Target: peptidyl-tRNA hydrolase from Methanolobus.

Target sequence: MKDMWEYKQVIVIPEDVEMSPGKLGVQVAHASITPILKNLNRFDEIKEWFDDGKQQKKVVLKIKNRSKLLNFRDKATDEGYICEVIRDAGRTEVEPGTITALGFFPMKSEDIDKLTKKLSLFS

Starting binder sequence: GVEELFEEIEELGEQIIEKNKDKGPEKMREAFELLFRMMRMIVENMSEEDAEEFLREAIEILEEVLANS

Structure prediction before any mutation:
Amino acid sequence: MKDMWEYKQVIVIPEDVEMSPGKLGVQVAHASITPILKNLNRFDEIKEWFDDGKQQKKVVLKIKNRSKLLNFRDKATDEGYICEVIRDAGRTEVEPGTITALGFFPMKSEDIDKLTKKLSLFS
Amino acid sequence: GVEELFEEIEELGEQIIEKNKDKGPEKMREAFELLFRMMRMIVENMSEEDAEEFLREAIEILEEVLANS
Repeated sequence: MKDMWEYKQVIVIPEDVEMSPGKLGVQVAHASITPILKNLNRFDEIKEWFDDGKQQKKVVLKIKNRSKLLNFRDKATDEGYICEVIRDAGRTEVEPGTITALGFFPMKSEDIDKLTKKLSLFS
Repeated sequence: GVEELFEEIEELGEQIIEKNKDKGPEKMREAFELLFRMMRMIVENMSEEDAEEFLREAIEILEEVLANS
């Protein structure tokens, strides 16, 4: 059990964007796959996260609003983290192109915890 | 439908791997196969409409990846 979460993927959701549970699930799915699709060359890390058919651990965190999410993204990229901002095509209660999530490439918990330790779990 | 979109994703994956064949294509293929399996598990719990939308957006991402290869 403990060793199964060593690698994890963090996804950050802004609280100022209201989404139905179904739409939120779709946005989280996009936040999960997009950084991986854009970085297939990092195949050893992808494989470690899959851990031979075990679940691909994901942790969904929250941040107060989209402005803070973008600032957090800037900090993350300045520190060398791989992440992708997800925008919706207008199926939320907000304008088309609204930022709905920030998805990190999966990595060891010790590396991502340094960045995300002050964020709270979503809901 | 969903299966036609998965066929398109598989074809894009092969093209991306070919463009990167001097960068460990066997390991890259393995990683893509794991991701392909993940996408299938994701859509299992979606409506057909949501699954198709998700997969079309994944295709757009893969097309961008291929173009930047």

All structures here were computed, and every binding outcome was a prediction drawn from them rather than a measurement.

## Variant 1: G24Q

Binder G24, a loop residue ahead of helix 2, only grazed target F43. G24Q probably left the binder holding the target more tightly, and it became the working design. Q24 packed against F43, likely because glutamine offered the ring a surface that glycine lacked. Binder R56 also came near the like-charged target R91.

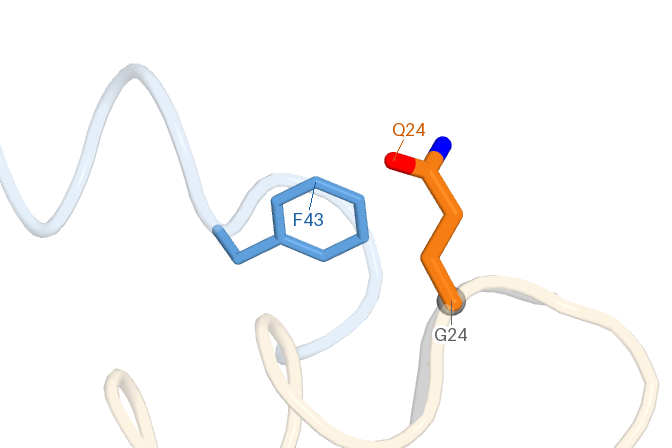
G24Q beside target F43, with the old residue in gray, the new side chain in orange and the target in blue. Throughout, dashed lines are the polar contacts of just the one model drawn; only those that persist from model to model count as bonds in the text.

## Variant 2: M38I

Binder M38, in helix 2, lay against target I33, W49 and F50. As a result of M38I, predicted affinity decreased, and methionine stayed. I38 kept only F50, and binder A31 lost target I46. A side chain branched close to the backbone may have fitted this site less well than a flexible one.

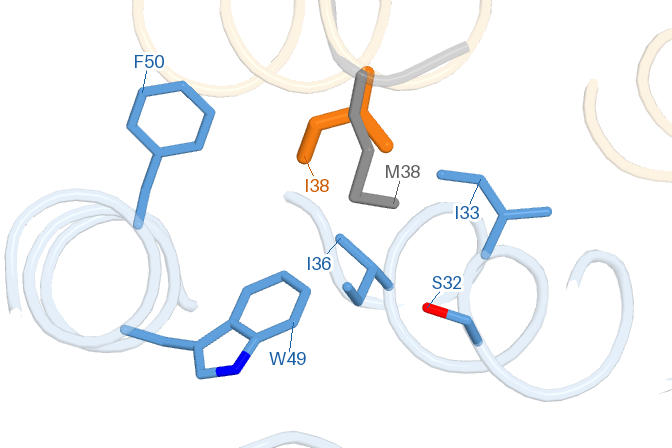
M38I with target I33, W49 and F50.

## Variant 3: L34F

Binder L34, in helix 2, rested on target F50. With L34F, binding was likely to be poorer, so the replacement was dropped. F34 touched target K47 as well as F50. The added contact did not account for the decline, though the rigid ring may have been harder to seat than leucine.

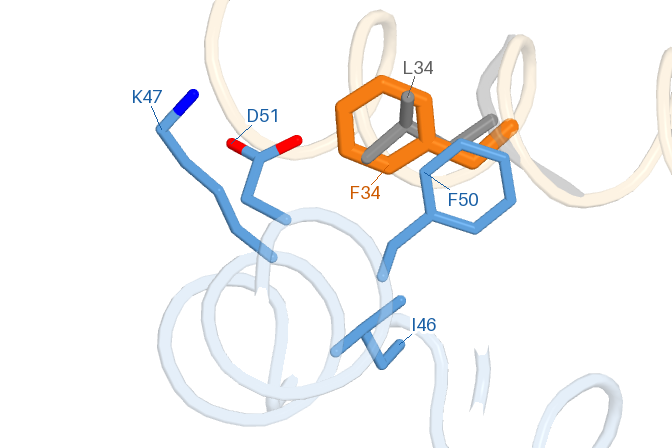
L34F near target K47 and F50.

## Variant 4: V65I

Binder V65, late in helix 3, packed against target K38. Modelled affinity worsened with V65I, and valine was retained. I65 reached target L37 while keeping K38, so the contacts offered no clear reason for the loss.

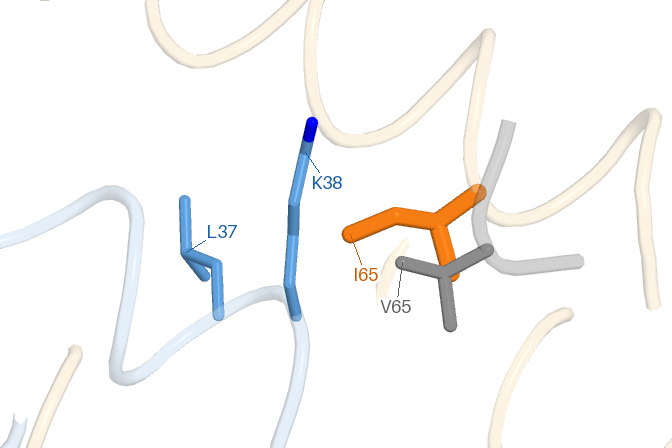
V65I beside target L37 and K38.

## Variant 5: K27M+A31D+L35Y

In binder helix 2, K27 touched target F43 and formed a salt bridge with D44, A31 met target F43 and I46, and L35 lay on target I33, I36 and L37. K27M+A31D+L35Y probably left the binder gripping far less tightly, and the set was discarded. The complex could not be modelled with confidence, so no new contacts could be read. Removing a salt bridge, placing a charge against nonpolar residues and adding bulk were all plausible causes.

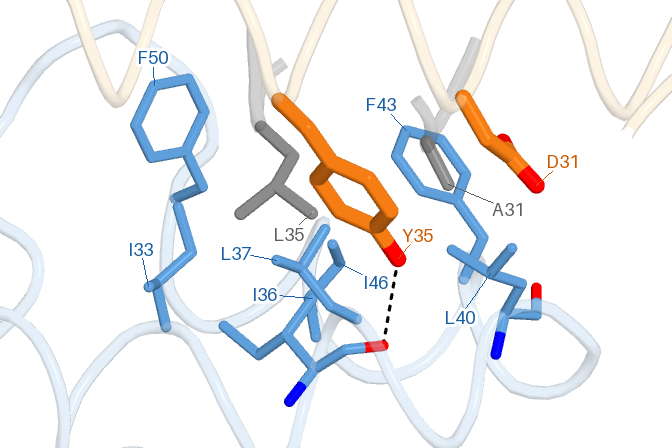
L35Y and A31D with target I33, I36, L37, F43 and I46.

## Variant 6: A31W+M38F+D50V

Binder A31 sat against target F43 and I46, M38 against target I33, W49 and F50, and D50, in helix 3, against target V26. As a result of A31W+M38F+D50V, computed affinity fell sharply, and none was kept. W31 touched target L40 and F43, F38 held only I33, and V50 skimmed target G22 and V26. Binder Q24 and K27 both lost F43, suggesting that the new rings displaced helix 2, although no replacement could be blamed individually.

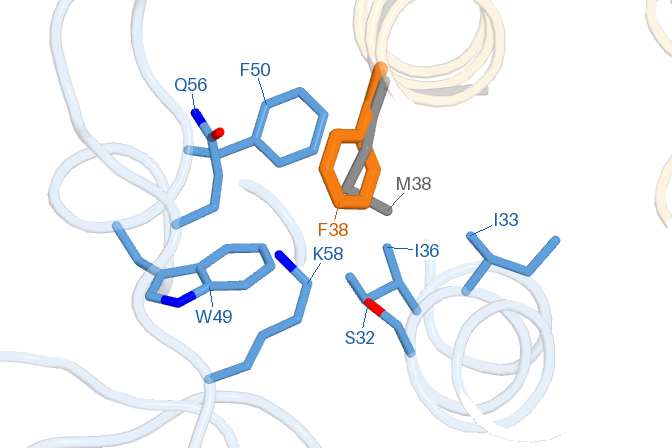
M38F with target I33, W49 and F50.

## Variant 7: E30K+F54L+E57D

Binder E30, in helix 2, formed a salt bridge with target K47. In helix 3, F54 covered target A29, H30 and I33, and E57 packed and hydrogen-bonded with H30. With E30K+F54L+E57D, binding was likely to be comparable, and the working design stood. K30 had no lasting target contact, whereas L54 and D57 preserved their predecessors' interactions. The K47 salt bridge therefore seemed dispensable, unless the other replacements offset its loss.

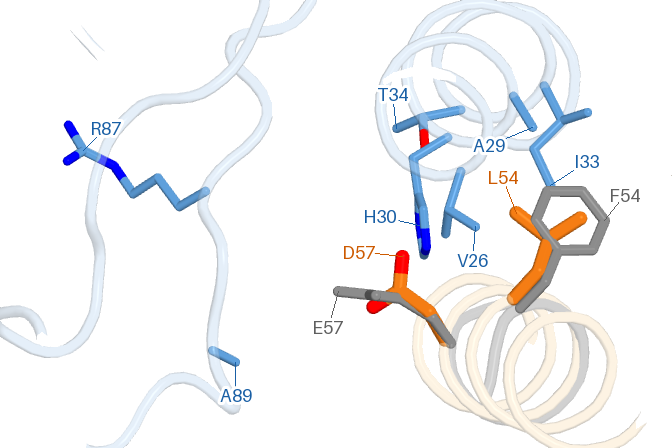
F54L and E57D near target A29, H30 and I33.

## Variant 8: A58Y

Binder A58, in helix 3, made only glancing contact with target L37. Predicted affinity worsened greatly with A58Y, so alanine stayed. Y58 hydrogen-bonded to target H30 and packed on H30, I33 and L37, but binder M46 and D50 both lost target V26. The ring probably acted as a wedge, making local contacts while lifting the start of helix 3 away.

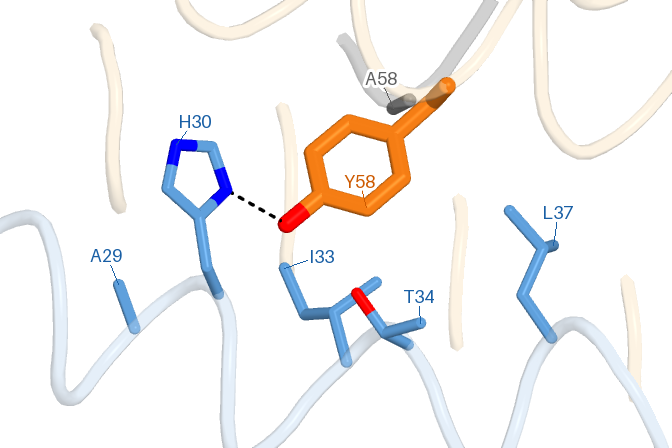
A58Y among target H30, I33 and L37.

## Variant 9: M38Q

Binder M38 still contacted target I33, W49 and F50. M38Q probably left the binder more tightly bound, and it joined the working design. Q38 packed only on F50, binder I42 picked up target I33, and binder E53 lost a salt bridge to target K23. Isoleucine had given up the same contacts at position 38 and fared worse, so packing alone did not explain the gain. A flexible side chain with a polar tip may have suited a site bordered by target S32, Q56 and K58.

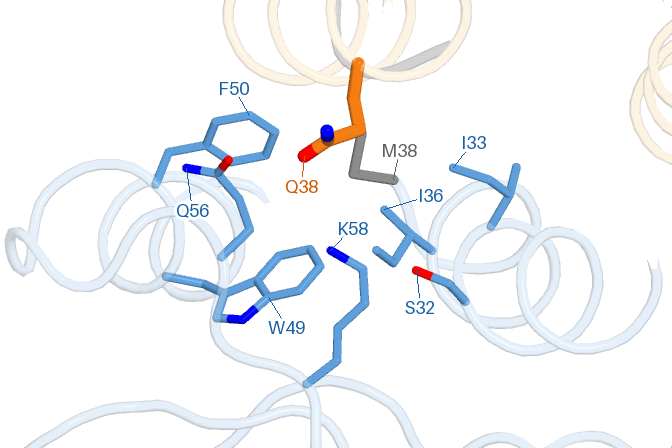
M38Q with target S32, I33, W49, F50, Q56 and K58.

## Variant 10: M28H+L34I+F54L

Binder M28, early in helix 2, touched target L40 and N41, while L34 met target F50 and F54 met target A29, H30 and I33. As a result of M28H+L34I+F54L, modelled affinity decreased, and the set was dropped. H28 exchanged N41 for target F43, I34 added target I46 and K47, and L54 kept the same partners. Binder V65 lost target K38. Since F54L had been tolerated in variant 7, the helix 2 replacements were the likelier cause, though neither was isolated.

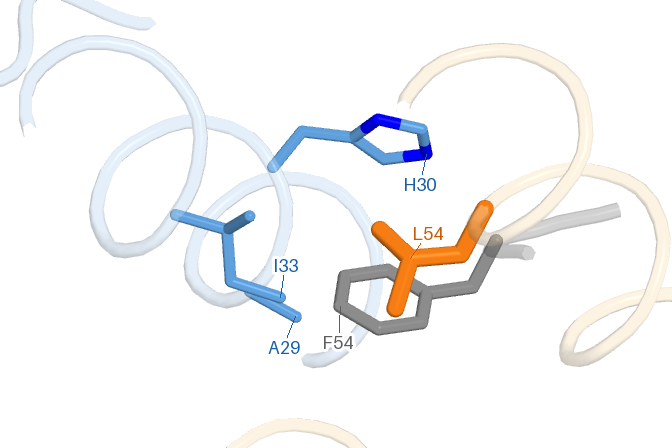
F54L against target A29, H30 and I33.

## Variant 11: V43A+D50G+I61V

Binder V43, in helix 2, had no persistent target contact. In helix 3, D50 lay on target V26, and I61 on target T34, L37 and K38. With V43A+D50G+I61V, binding was likely to be better, and all three entered the working design.

A43 stayed clear of the target, G50 only brushed V26, and V61 kept isoleucine's partners. Binder Q38 gained target Q56, and binder E53 packed on V26 and recovered its salt bridge to target K23, while binder I42 lost target I33. Smaller side chains may have let the helices settle more favorably, but the credit belonged to the set.

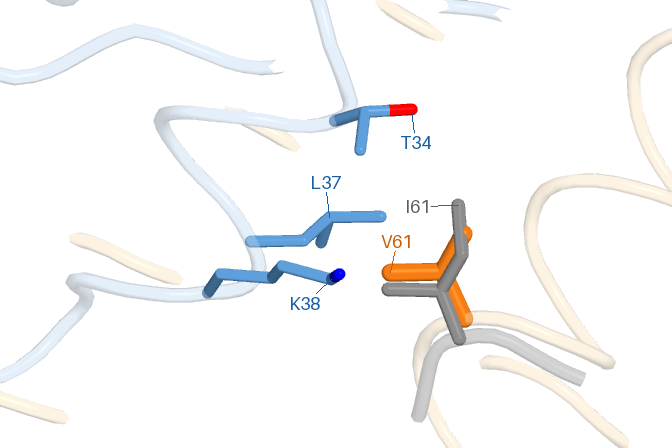
I61V against target T34, L37 and K38.

## Variant 12: M39Y

Binder M39, in helix 2, packed against target I33. Computed affinity worsened markedly with M39Y, and methionine was retained. Y39 kept I33 and added packing and a hydrogen bond with target S32, but binder K27 lost its salt bridge to target D44. That loss, several turns away, suggested that accommodating the ring had shifted the helix.

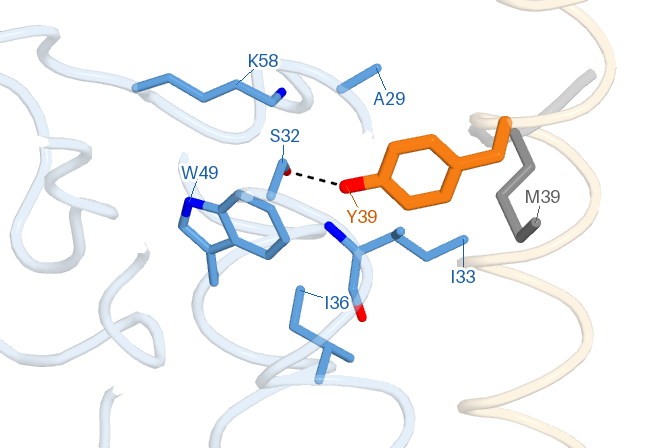
M39Y beside target S32 and I33.

## Variant 13: V61L

Binder V61 sat against target T34, L37 and K38. V61L probably left the binder attached far less tightly, so valine stayed. L61 touched the same residues, but binder E64 lost its salt bridge to target K38, and binder E57 came near the like-charged target D88. Valine and the original isoleucine both branch next to the backbone, and leucine's more distant branch may have pushed helix 3 out of place.

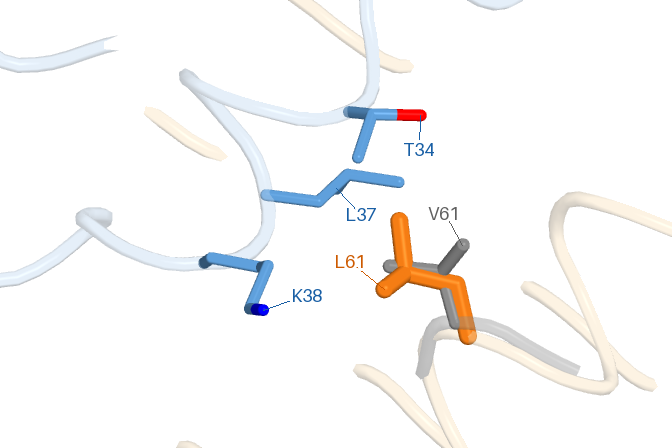
V61L with target T34, L37 and K38.

## Variant 14: L35M

Binder L35 covered target I33, I36 and L37. As a result of L35M, predicted affinity held about level, and the working design kept leucine. M35 traded L37 for target F50, while binder M39 took up L37 and binder Q38 lost target Q56. This hydrophobic patch apparently accepted either nonpolar side chain of similar size, with a neighbor filling the gap.

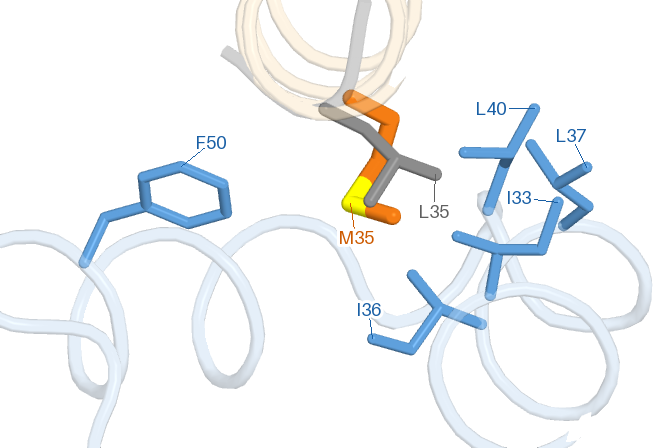
L35M among target I33, I36, L37 and F50.

## Variant 15: L34K+V61S+E64S

Binder L34 rested on target F50, V61 on target T34, L37 and K38, and E64, in helix 3, formed a salt bridge with K38. With L34K+V61S+E64S, binding was likely to be much poorer, and the set was discarded. K34 still met F50, but S61 kept only K38 and S64 hardly reached it. Binder E30 also lost target K47. Weaker nonpolar packing and lost charge pairs could both have contributed, in unknown shares.

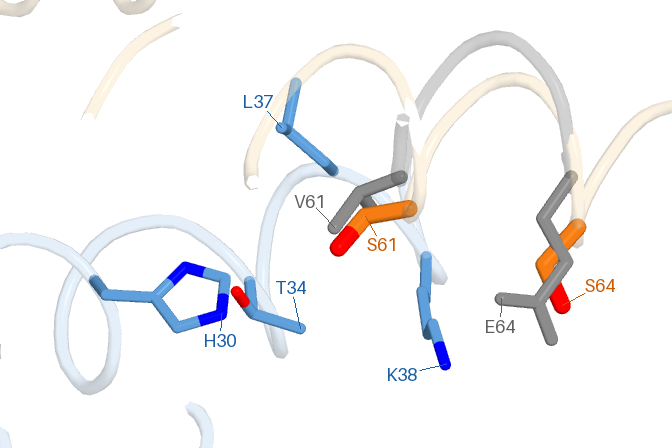
V61S and E64S near target T34, L37 and K38.

## Variant 16: E57D

Binder E57 packed against target H30. Modelled affinity was roughly maintained with E57D, and glutamate stayed. D57 kept H30 and formed a salt bridge with target R91, which brought no evident benefit. As in variant 7, the position seemed to accept either acid.

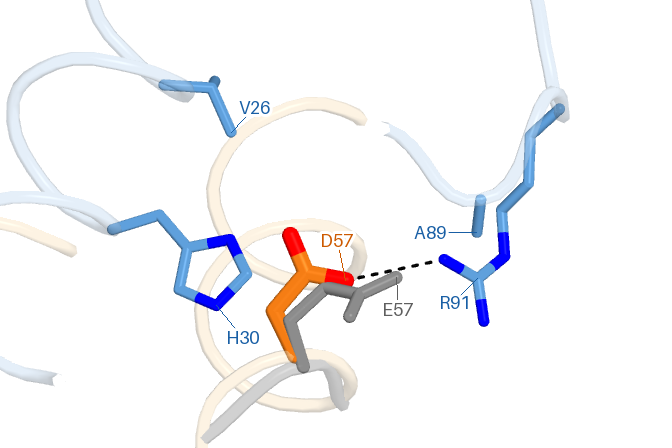
E57D near target H30 and R91.

## Variant 17: F54N

Binder F54 lay across target A29, H30 and I33. F54N probably left the binder holding less tightly, and it was not adopted. N54 packed and hydrogen-bonded with H30 but lost A29 and I33. Leucine had preserved both, which suggested that nonpolar coverage mattered more here than an aromatic ring or a hydrogen bond.

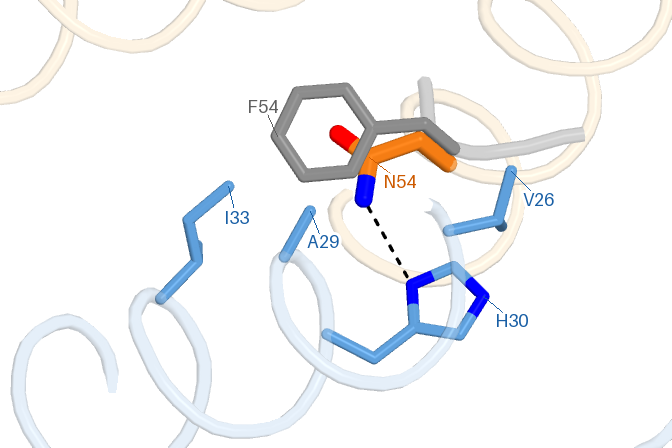
F54N with target A29, H30 and I33.

## Variant 18: A31I+F32W+L35G

In binder helix 2, A31 met target F43 and I46, F32 skimmed target L37 and L40, and L35 packed on target I33, I36 and L37. As a result of A31I+F32W+L35G, computed affinity dropped steeply, and the working design was unchanged. I31 added target K47, W32 remained marginal, and G35 only grazed I33. Binder K27 lost its salt bridge to target D44. Glycine probably left the hydrophobic patch uncovered and may have loosened the helix, but the larger neighbors could also have contributed.

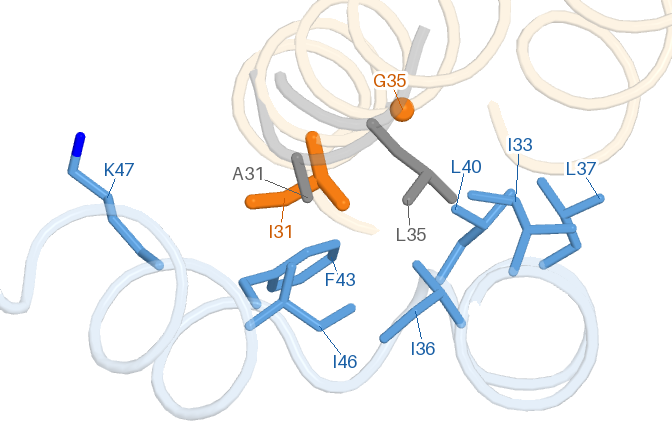
A31I and L35G with target I33, I36, L37, F43, I46 and K47.

## The final design

The best design overall was variant 11, carrying G24Q+M38Q+V43A+D50G+I61V. It was predicted to bind far better than the starting design, with a confidently modelled interface.

Final binder sequence: GVEELFEEIEELGEQIIEKNKDKQPEKMREAFELLFRQMRMIAENMSEEGAEEFLREAIEVLEEVLANS

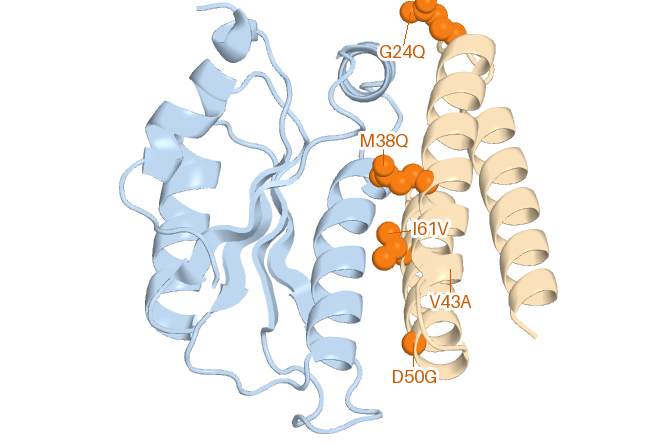
The final complex, with the target in pale blue, the binder in pale orange and the side chains that differ from the start as orange spheres.

## What the target wanted

The predictions favored closely fitted nonpolar side chains along the target helix running from V26 to K38. On the binder, that meant leucine or methionine at 35 over target I33 and I36, methionine at 39, and phenylalanine, or possibly leucine, at 54 over target A29, H30 and I33. Binder 61 did best with valine against target T34, L37 and K38, although that replacement arrived together with V43A and D50G. Valine was also preferred at binder 65, and alanine at 58.

Toward target F43 and F50, the predictions favored glutamine at binder 24 and 38, each supported by a single replacement, and leucine at 34. Alanine at binder 31 looked safest, though larger residues there were tried only in combinations.

Salt bridges from binder K27 to target D44 and from binder E64 to target K38 seemed worth preserving, since their loss accompanied several large predicted declines, but neither was tested alone. Binder 57 accepted either acid, and the charge at binder 30 appeared less important.

The predictions disfavored aromatic rings at binder 34, 39 and 58, isoleucine at 38, leucine at 61, and small or polar residues in place of the main nonpolar contacts. Extra bulk often added local contacts while costing others farther along the helix, so the models favored side chains that let both binder helices stay seated.